The target was a PadR family transcriptional regulator from Bacillota, possibly just one domain of it: MNTELLKGVVEIFILGLVFKKDSYGYEIAKNIKDLSNEKYAIAEGTLYPALKRLENKGCLKSYMHFNQENKRKRKYYKITEDGKKEFFSKCQEFKELGSLIKYLEEGICK

The starting design was an 86-residue minibinder: GSELEELINKLFKKKKNEAKEFKFTEKEFEELFEKIVKQAKKEYPDKGDDEIIEFIEDMVLFKFDAQEEEINKLKKKIKKKKKKKN

Co-folded model of the target and the binder:
């Protein structure tokens, strides 16, 4: 899958993963890679602009978590109610596009 | 693979195995951080200064999390080897 197509779906992946639980950038990137059986590795230059766009839209909120045990900070993202609506809307749009592509492909094979 | 990512990776490289508690002097860190900011502005010229700093912080946090995961994997392998020997 090329970079332009991946940019089109990366927001769906982020919203879906954060919908399941609050998450941080490395974990999101790792889970996208795992979901694709290591076929897609999201570059940081793609991931963080997408996270920022979703936050600016009000679909995500970020917060800092401090772990006293290892003295590390993590920036977590939480999905908002608007983010949940956006996730389902994007999923429906993608499903509709896929159905159209399948219809065209089947028409060629007939 | 970007020049920005390569500069940020330098923050996480250890000097020789002589001092593990501090990788850089304050001066060395400030010089490297200035290079990182300059390169980030070059690669993302339409971002404001506050956005650039936040972006760099997010990339640094990502690298810390990646290092922690690698260390945890190595610790698990060492524990498994000890149990097999016993």
């Amino acid at each position: 899958m090329n970079t332009e197509l991946l940019k089109g779906v990366v927001e769906i992946f982020i919203l879906g993963l954060v919908f399941k639980k609050d998450s941080y950038g490395y974990e999101i990137a790792k889970n996208i890679k795992d979901l694709s059986n290591e076929k897609y590795a999201i570059a940081e230059g793609t991931l963080y602009p997408a996270l920022k766009r979703l936050e600016n839209k009000g679909c995500l909120k970020s917060y800092m978590h401090f772990n006293q045990e290892n003295k590390r900070k993590r920036k977590y993202y939480k999905i908002t109610e608007d983010g949940k609506k956006e996730f389902f809307s994007k999923c429906q749009e993608f499903k509709e596009l896929g159905s159209l592509i399948k219809y065209l492909e089947e028409g060629i094979c007939k | 693979g970007s020049e920005l990512e390569e500069l940020i990776n330098k923050l996480f490289k250890k000097k020789k195995n002589e001092a593990k508690e501090f990788k850089f002097t304050e001066k060395e860190f400030e010089e490297l951080f200035e290079k990182i900011v300059k390169q980030a502005k070059k690669e993302y010229p339409d971002k404001g200064d506050d956005e650039i700093i936040e972006f760099i912080e997010d990339m640094v946090l990502f690298k810390f999390d990646a290092q922690e995961e690698e260390i945890n994997k190595l610790k698990k392998k060492i524990k498994k080897k000890k149990k097999k020997k016993n």

The site of interest had two parts. The target's helices contributed residues such as Tyr26, Glu44, Gly45, Tyr48 and Lys52, while its strands supplied the basic residues Arg72, Arg74 and Lys75.

Nothing here was tested at the bench: the structures and all effects on binding were computed. Each variant was built on, and compared with, the best design so far, which we will call the reference. The first reference was the starting design, which could not be placed on the target with confidence.

## Variant 1

We begin with L61F, D65N and E69Q, all in the binder's third helix. This variant ranked lower than the start. The mutations added an aromatic ring and removed two negative charges, but neither design had a dependable pose, so contacts could not explain the difference.

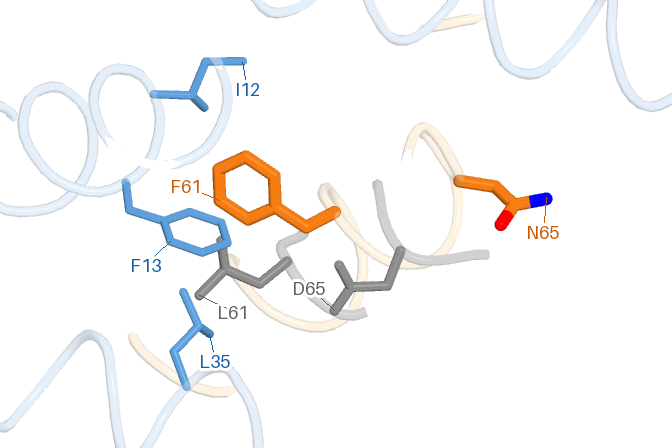
D65N and L61F near target Ile12, Phe13 and Leu35, with the old binder laid onto the new pose; old side chains are gray, new ones orange and target residues blue. Each close-up shows one of several predicted models, with close polar atoms joined by dashes; the text follows the consensus of the predictions, so the two can differ.

## Variant 2

With F22Y in the first helix and M59V in the third, predicted binding was stronger, and both were carried forward. The binder now settled into a defined position, with Val59 against target Glu44 and Tyr22 making no lasting contact. A compact valine may have let the third helix lie closer to the target, although the two mutations were never separated.

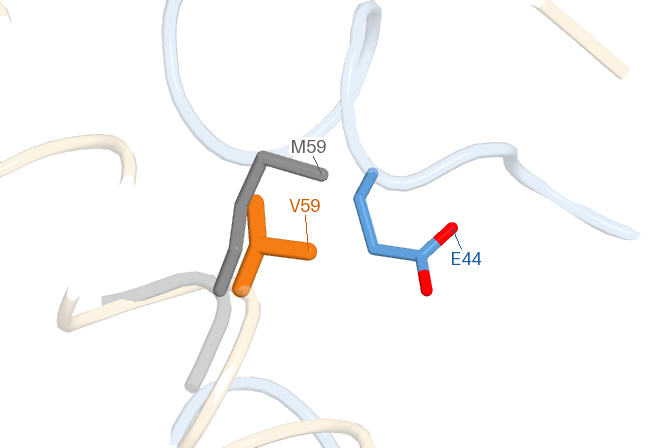
M59V beside target Glu44.

## Variant 3

F62I and E69A, both in the third helix, came out far behind in the prediction. Binder Phe62 had nestled among target Gly25, Tyr26, Ala29, Glu44 and Tyr48, while binder Glu69 lay against Tyr26 and Lys30. The variant had no reliable pose. Isoleucine probably could not cover the same surface as a flat ring, and alanine would have shortened the reach at 69.

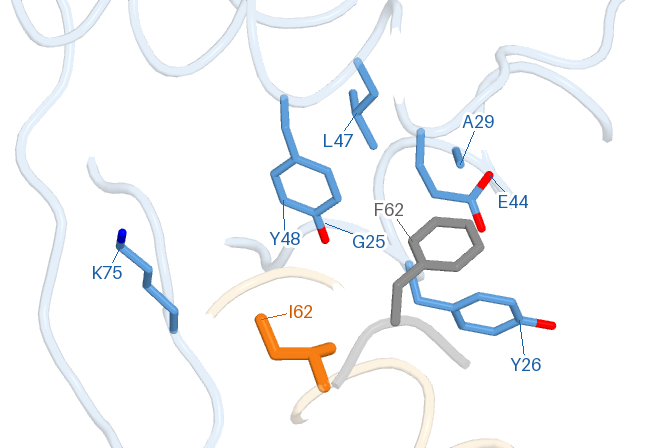
F62I laid onto the earlier pose, with target Gly25, Tyr26, Ala29, Glu44 and Tyr48.

## Variant 4

Next came E5K in the first helix, with D65I and A66R in the third. The combination was predicted to be damaging, and the placement became uncertain. Binder Glu5 had sat near the like charge of target Glu44, and binder Ala66 against Tyr26. Binder Asp65 had touched Tyr24 and Tyr26 and formed a salt bridge with Arg74. Losing that bridge may have outweighed any relief of repulsion.

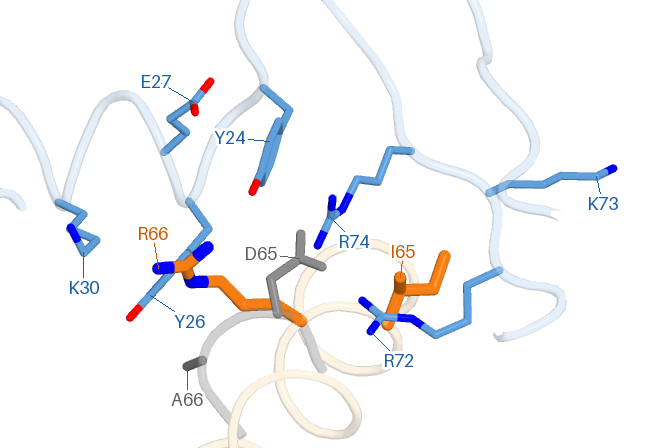
D65I and A66R laid onto the earlier pose, near target Tyr24, Tyr26 and Arg74.

## Variant 5

D58F, D65W and E69Q made predicted binding much weaker. Binder Asp58, also in the third helix, had rested on target Tyr48 and paired with Lys75. Together with Asp65 and Glu69, it made a row of acids facing target Lys75, Arg74 and Lys30. Removing all three charges, two of them in exchange for bulky rings, plausibly explains why no clear pose remained.

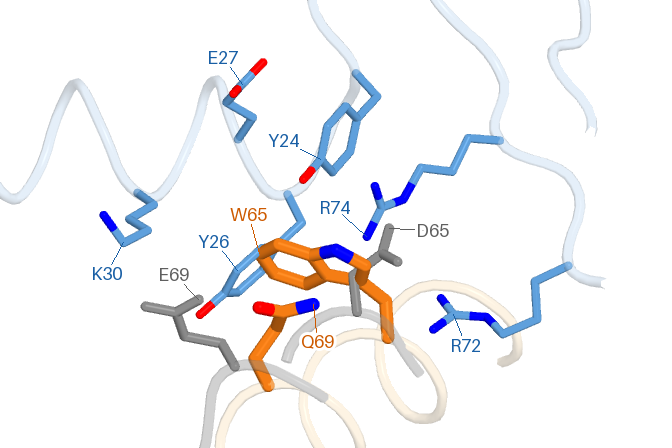
D65W and E69Q laid onto the earlier pose, near target Tyr26, Lys30 and Arg74.

## Variant 6

V59A and D65E ranked far lower, with no trustworthy placement. Alanine offered less surface than binder Val59 had presented to target Glu44. Glutamate kept the charge that binder Asp65 had offered Arg74, but extended it by one carbon. Either change could have spoiled a close fit.

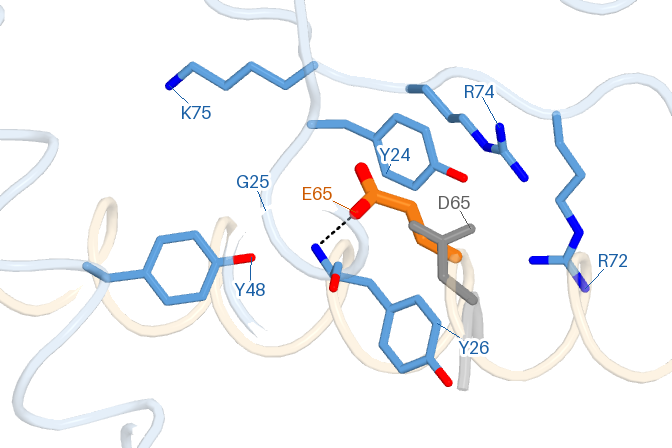
D65E with target Tyr24, Tyr26 and Arg74.

## Variant 7

Y44S in a binder loop, with F55D and L61A in the third helix, was predicted to be tolerated, ranking about level, and the reference stayed. Binder Tyr44 and Leu61 had only grazed target Gly45 and Lys73, respectively, and their replacements made no steady contact.

Binder Phe55 had covered target Gly45 and Tyr48; Asp55 instead formed a salt bridge with Lys52. Binder Glu54 lost its own bridge to that lysine, and binder Asp58 gained a backbone hydrogen bond with Tyr48. The gains and losses apparently balanced.

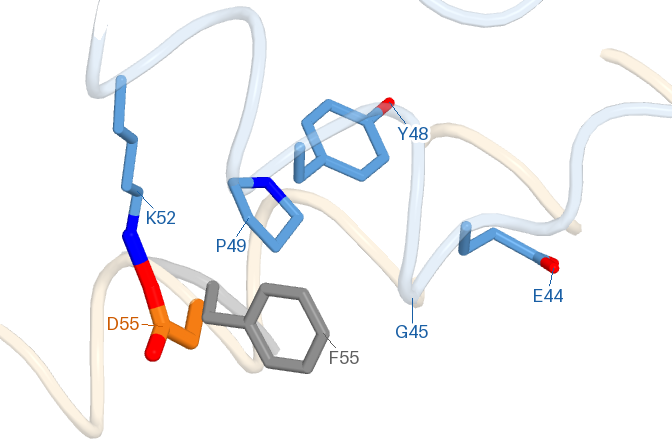
F55D with target Gly45, Tyr48 and Lys52.

## Variant 8

E21Q, E43I and L74M, one in each binder helix, came out far ahead in the prediction and gave us a new reference. None of the original residues had held a steady contact. Now Gln21 hydrogen-bonded to target Arg72 and Ile43 packed against target Gly45, while Met74 still had no regular partner.

Glycine leaves backbone exposed, which may suit a nonpolar neighbor better than an acid. Elsewhere, binder Tyr22 came to rest on Arg72 and Val59 on Tyr48, though binder Glu68 lost a hydrogen bond to target Asn70. The credit belongs to the set.

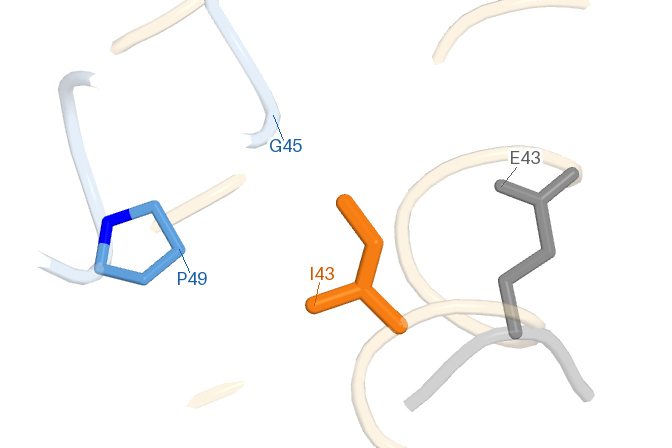
E43I with target Gly45 and Pro49.

## Variant 9

F12Y in the first helix and T25K in a loop were predicted to be highly damaging. Neither binder residue had been in steady contact with the target, yet the pose became unreliable. The contacts did not explain this result.

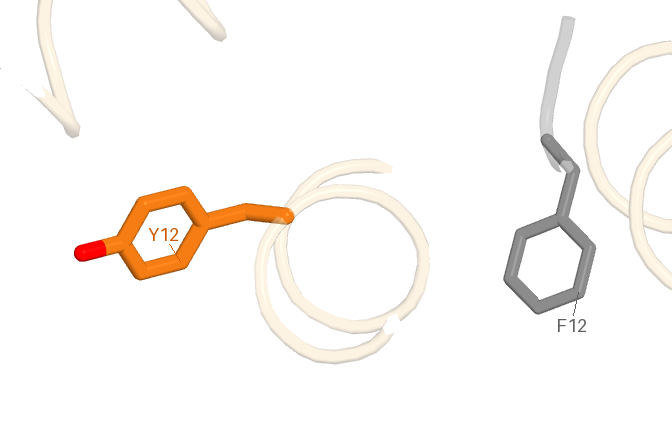
F12Y laid onto the earlier pose, with no target residue close enough to be drawn.

## Variant 10

E51Y, L61S and A66K, all in the third helix, ranked higher and were kept. Binder Glu51 had lacked a steady partner, whereas Tyr51 lay against target Lys52 and hydrogen-bonded to Asn56. Tyrosine suits such a spot, with a ring for the lysine's carbon chain and a hydroxyl for the amide.

Binder Ser61 traded leucine's faint touch on target Lys73 for a backbone hydrogen bond with Arg72. Lys66 packed on target Tyr26, as alanine had, and binder Asp65 gained a salt bridge with Arg72. Any of these could have contributed.

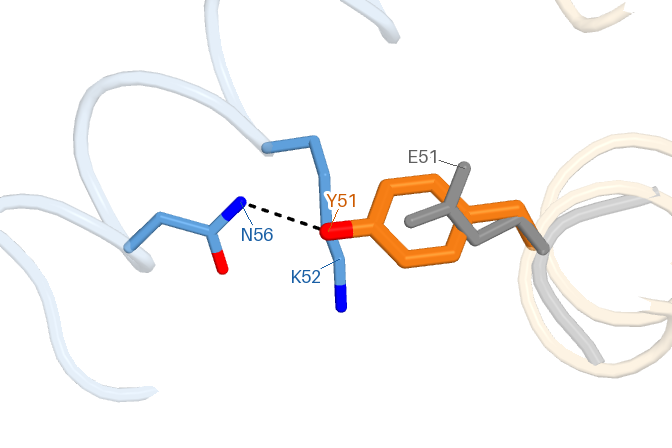
E51Y with target Lys52 and Asn56.

## Variant 11

Predicted binding fell sharply with Y44D, F55N and D65F, and no firm pose survived. Binder Tyr44 had only brushed the target, Phe55 had covered target Gly45, Tyr48 and Pro49, and Asp65 had bridged Arg72 and Arg74. Since variant 7 had tolerated other replacements at 44 and 55, the lost acid at 65 was the likeliest cause.

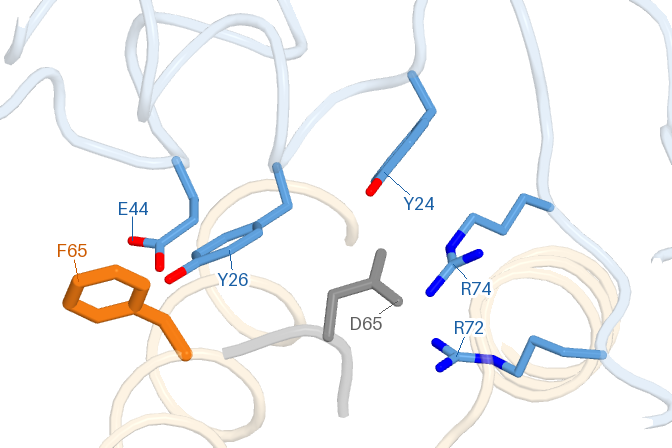
D65F laid onto the earlier pose, with target Tyr26, Arg72 and Arg74.

## Variant 12

The variant with I43L, F64H and E68M ranked much lower and could not be placed reliably. Binder Ile43 had fitted against target Gly45 and Pro49. In the third helix, Phe64 had just skimmed target Arg72, while Glu68 formed salt bridges with Arg72 and Arg74. Methionine cannot make those bridges, and leucine's different branching may also have mattered.

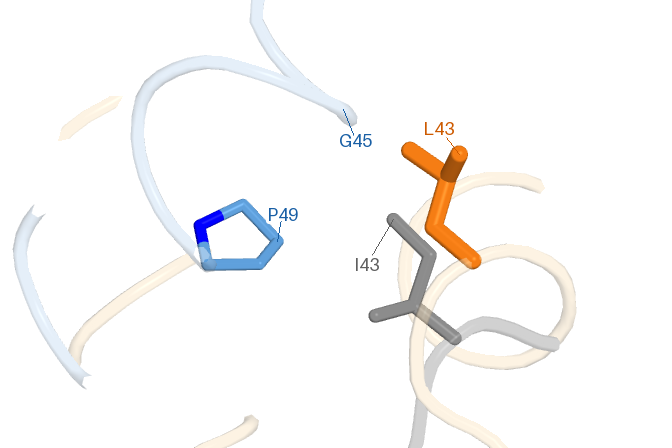
I43L laid onto the earlier pose, with target Gly45 and Pro49.

## Variant 13

D58Y, F62Y and E68R left the design far behind in the prediction, its position unresolved. Tyrosine removed the charge that binder Asp58 had offered target Lys75, and Arg68 put a positive charge where an acid had met two target arginines. Binder Phe62, whose neighbors now included target Leu47, gained a hydroxyl that may not have fitted.

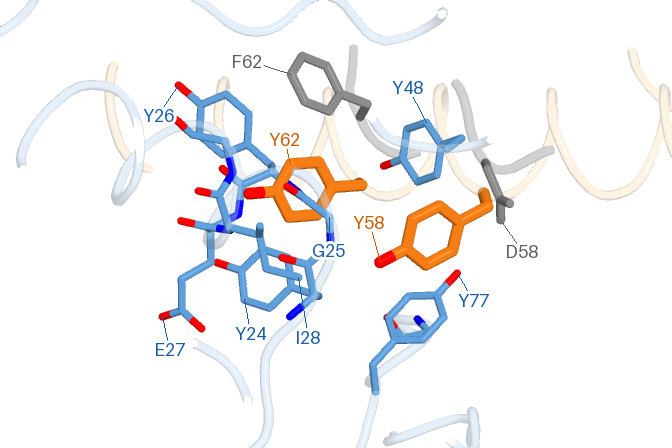
F62Y and D58Y laid onto the earlier pose, with target Tyr26, Ala29, Tyr48 and Lys75.

## Variant 14

For Q39N in the second helix, with D65K and E68Q, predicted binding was far weaker. Binder Gln39 had only lightly touched target Glu44 and Gly45, but Asp65 and Glu68 had both paired with target Arg72 and Arg74. Reversing one charge and neutralizing the other probably accounted for the loss of a defined pose.

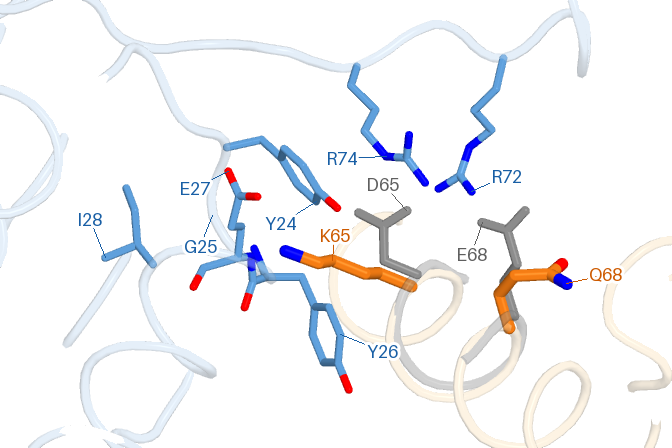
D65K and E68Q laid onto the earlier pose, with target Tyr26, Arg72 and Arg74.

## Variant 15

E54F and F64L, in the third helix, were predicted to be severely damaging. Here the pose held. Binder Glu54 had bridged target Lys52 and Lys75, despite the nearby like charge of target Glu55; Phe54 could only lean against those lysines. Binder Asp58 also lost its bridge to Lys75, and Phe55 its packing on Gly45. Leu64 skimmed Arg72 much as before, which pointed toward position 54.

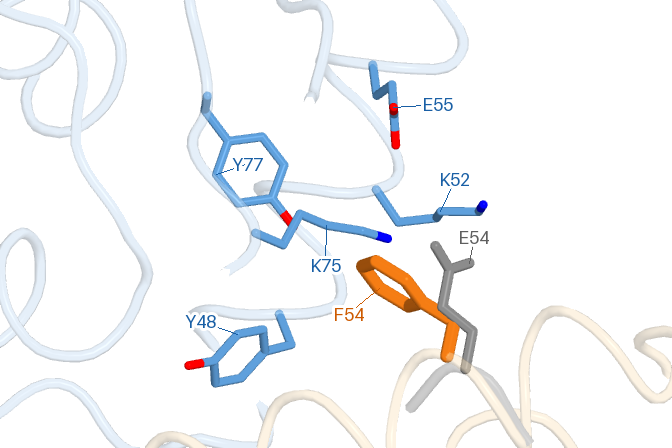
E54F with target Lys52, Glu55 and Lys75.

## Variant 16

D58N and E68Y ranked far below the reference, and the placement was again uncertain. Asparagine nearly matches aspartate in size but cannot form its salt bridge with target Lys75, and tyrosine could not replace binder Glu68's bridges to Arg72 and Arg74. Charge seemed to matter at one or both positions.

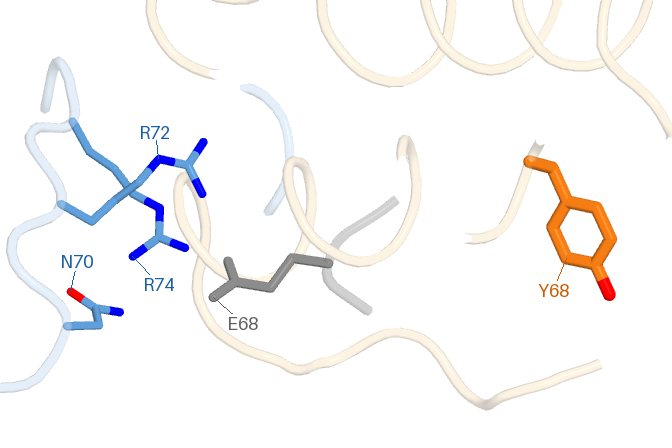
E68Y laid onto the earlier pose, with target Asn70, Arg72 and Arg74.

## Variant 17

With F62Y and K66I, predicted binding dropped steeply, leaving no convincing pose. Binder Phe62 had been surrounded by target residues, including Ala29 and Leu47, where a hydroxyl might be crowded or lack a partner. At binder position 66, both alanine and lysine had packed on target Tyr26; branched isoleucine may have fitted less well. Either mutation could have been responsible.

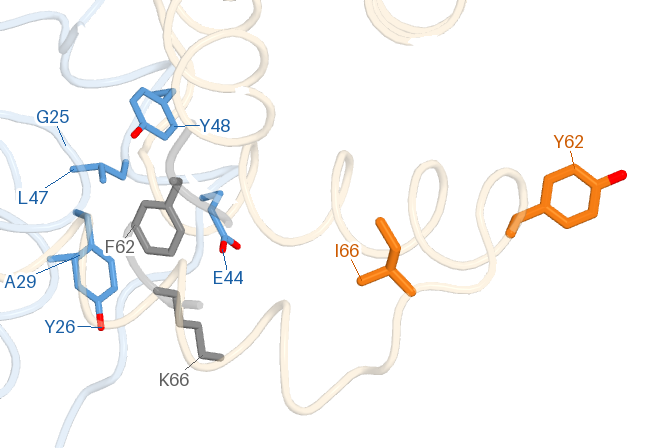
F62Y and K66I laid onto the earlier pose, with target Tyr26, Ala29, Leu47 and Tyr48.

## What this target wants

The best design was variant 10, carrying E21Q, F22Y, E43I, E51Y, M59V, L61S, A66K and L74M. It ranked far above the start and had a confidently predicted interface: GSELEELINKLFKKKKNEAKQYKFTEKEFEELFEKIVKQAKKIYPDKGDDYIIEFIEDVVSFKFDKQEEEINKMKKKIKKKKKKKN

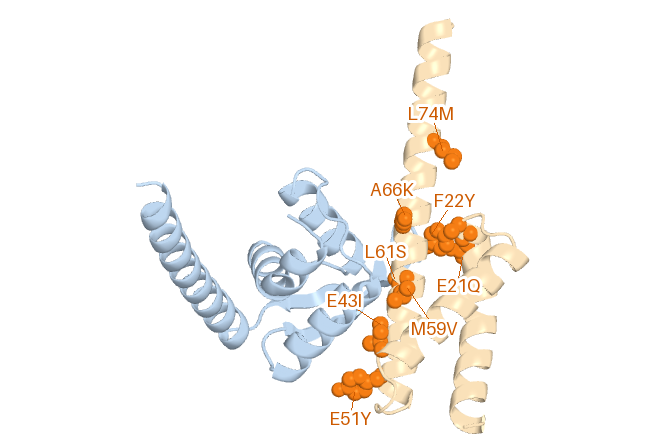
The final complex, with the target pale blue, the binder pale orange and side chains that differ from the start as orange spheres.

The predictions favored an interface carried mainly by the binder's third helix. At its center, Phe62 sat among target Tyr26, Ala29, Leu47 and Tyr48. Binder Val59 and Ile43 added branched nonpolar side chains against Tyr48 and the Gly45–Pro49 surface, respectively. Binder Phe55 packed there too, though aspartate was tolerated in one combination.

Around that center, the predictions favored acids: binder Glu54 and Asp58 for target Lys52 and Lys75, Asp65 and Glu68 for Arg72 and Arg74, and Glu69 for Lys30. Binder Lys63 answered target Glu44. At the edges, binder Tyr22 and Tyr51 combined packing with hydrogen bonds to target Arg72 and Asn56.

The changes to avoid, by these predictions, were neutralizing or reversing those acids, swapping them for bulky rings, and replacing Phe62, even with tyrosine. Because mutations always came in groups, that overall pattern is firmer than the verdict on any single one.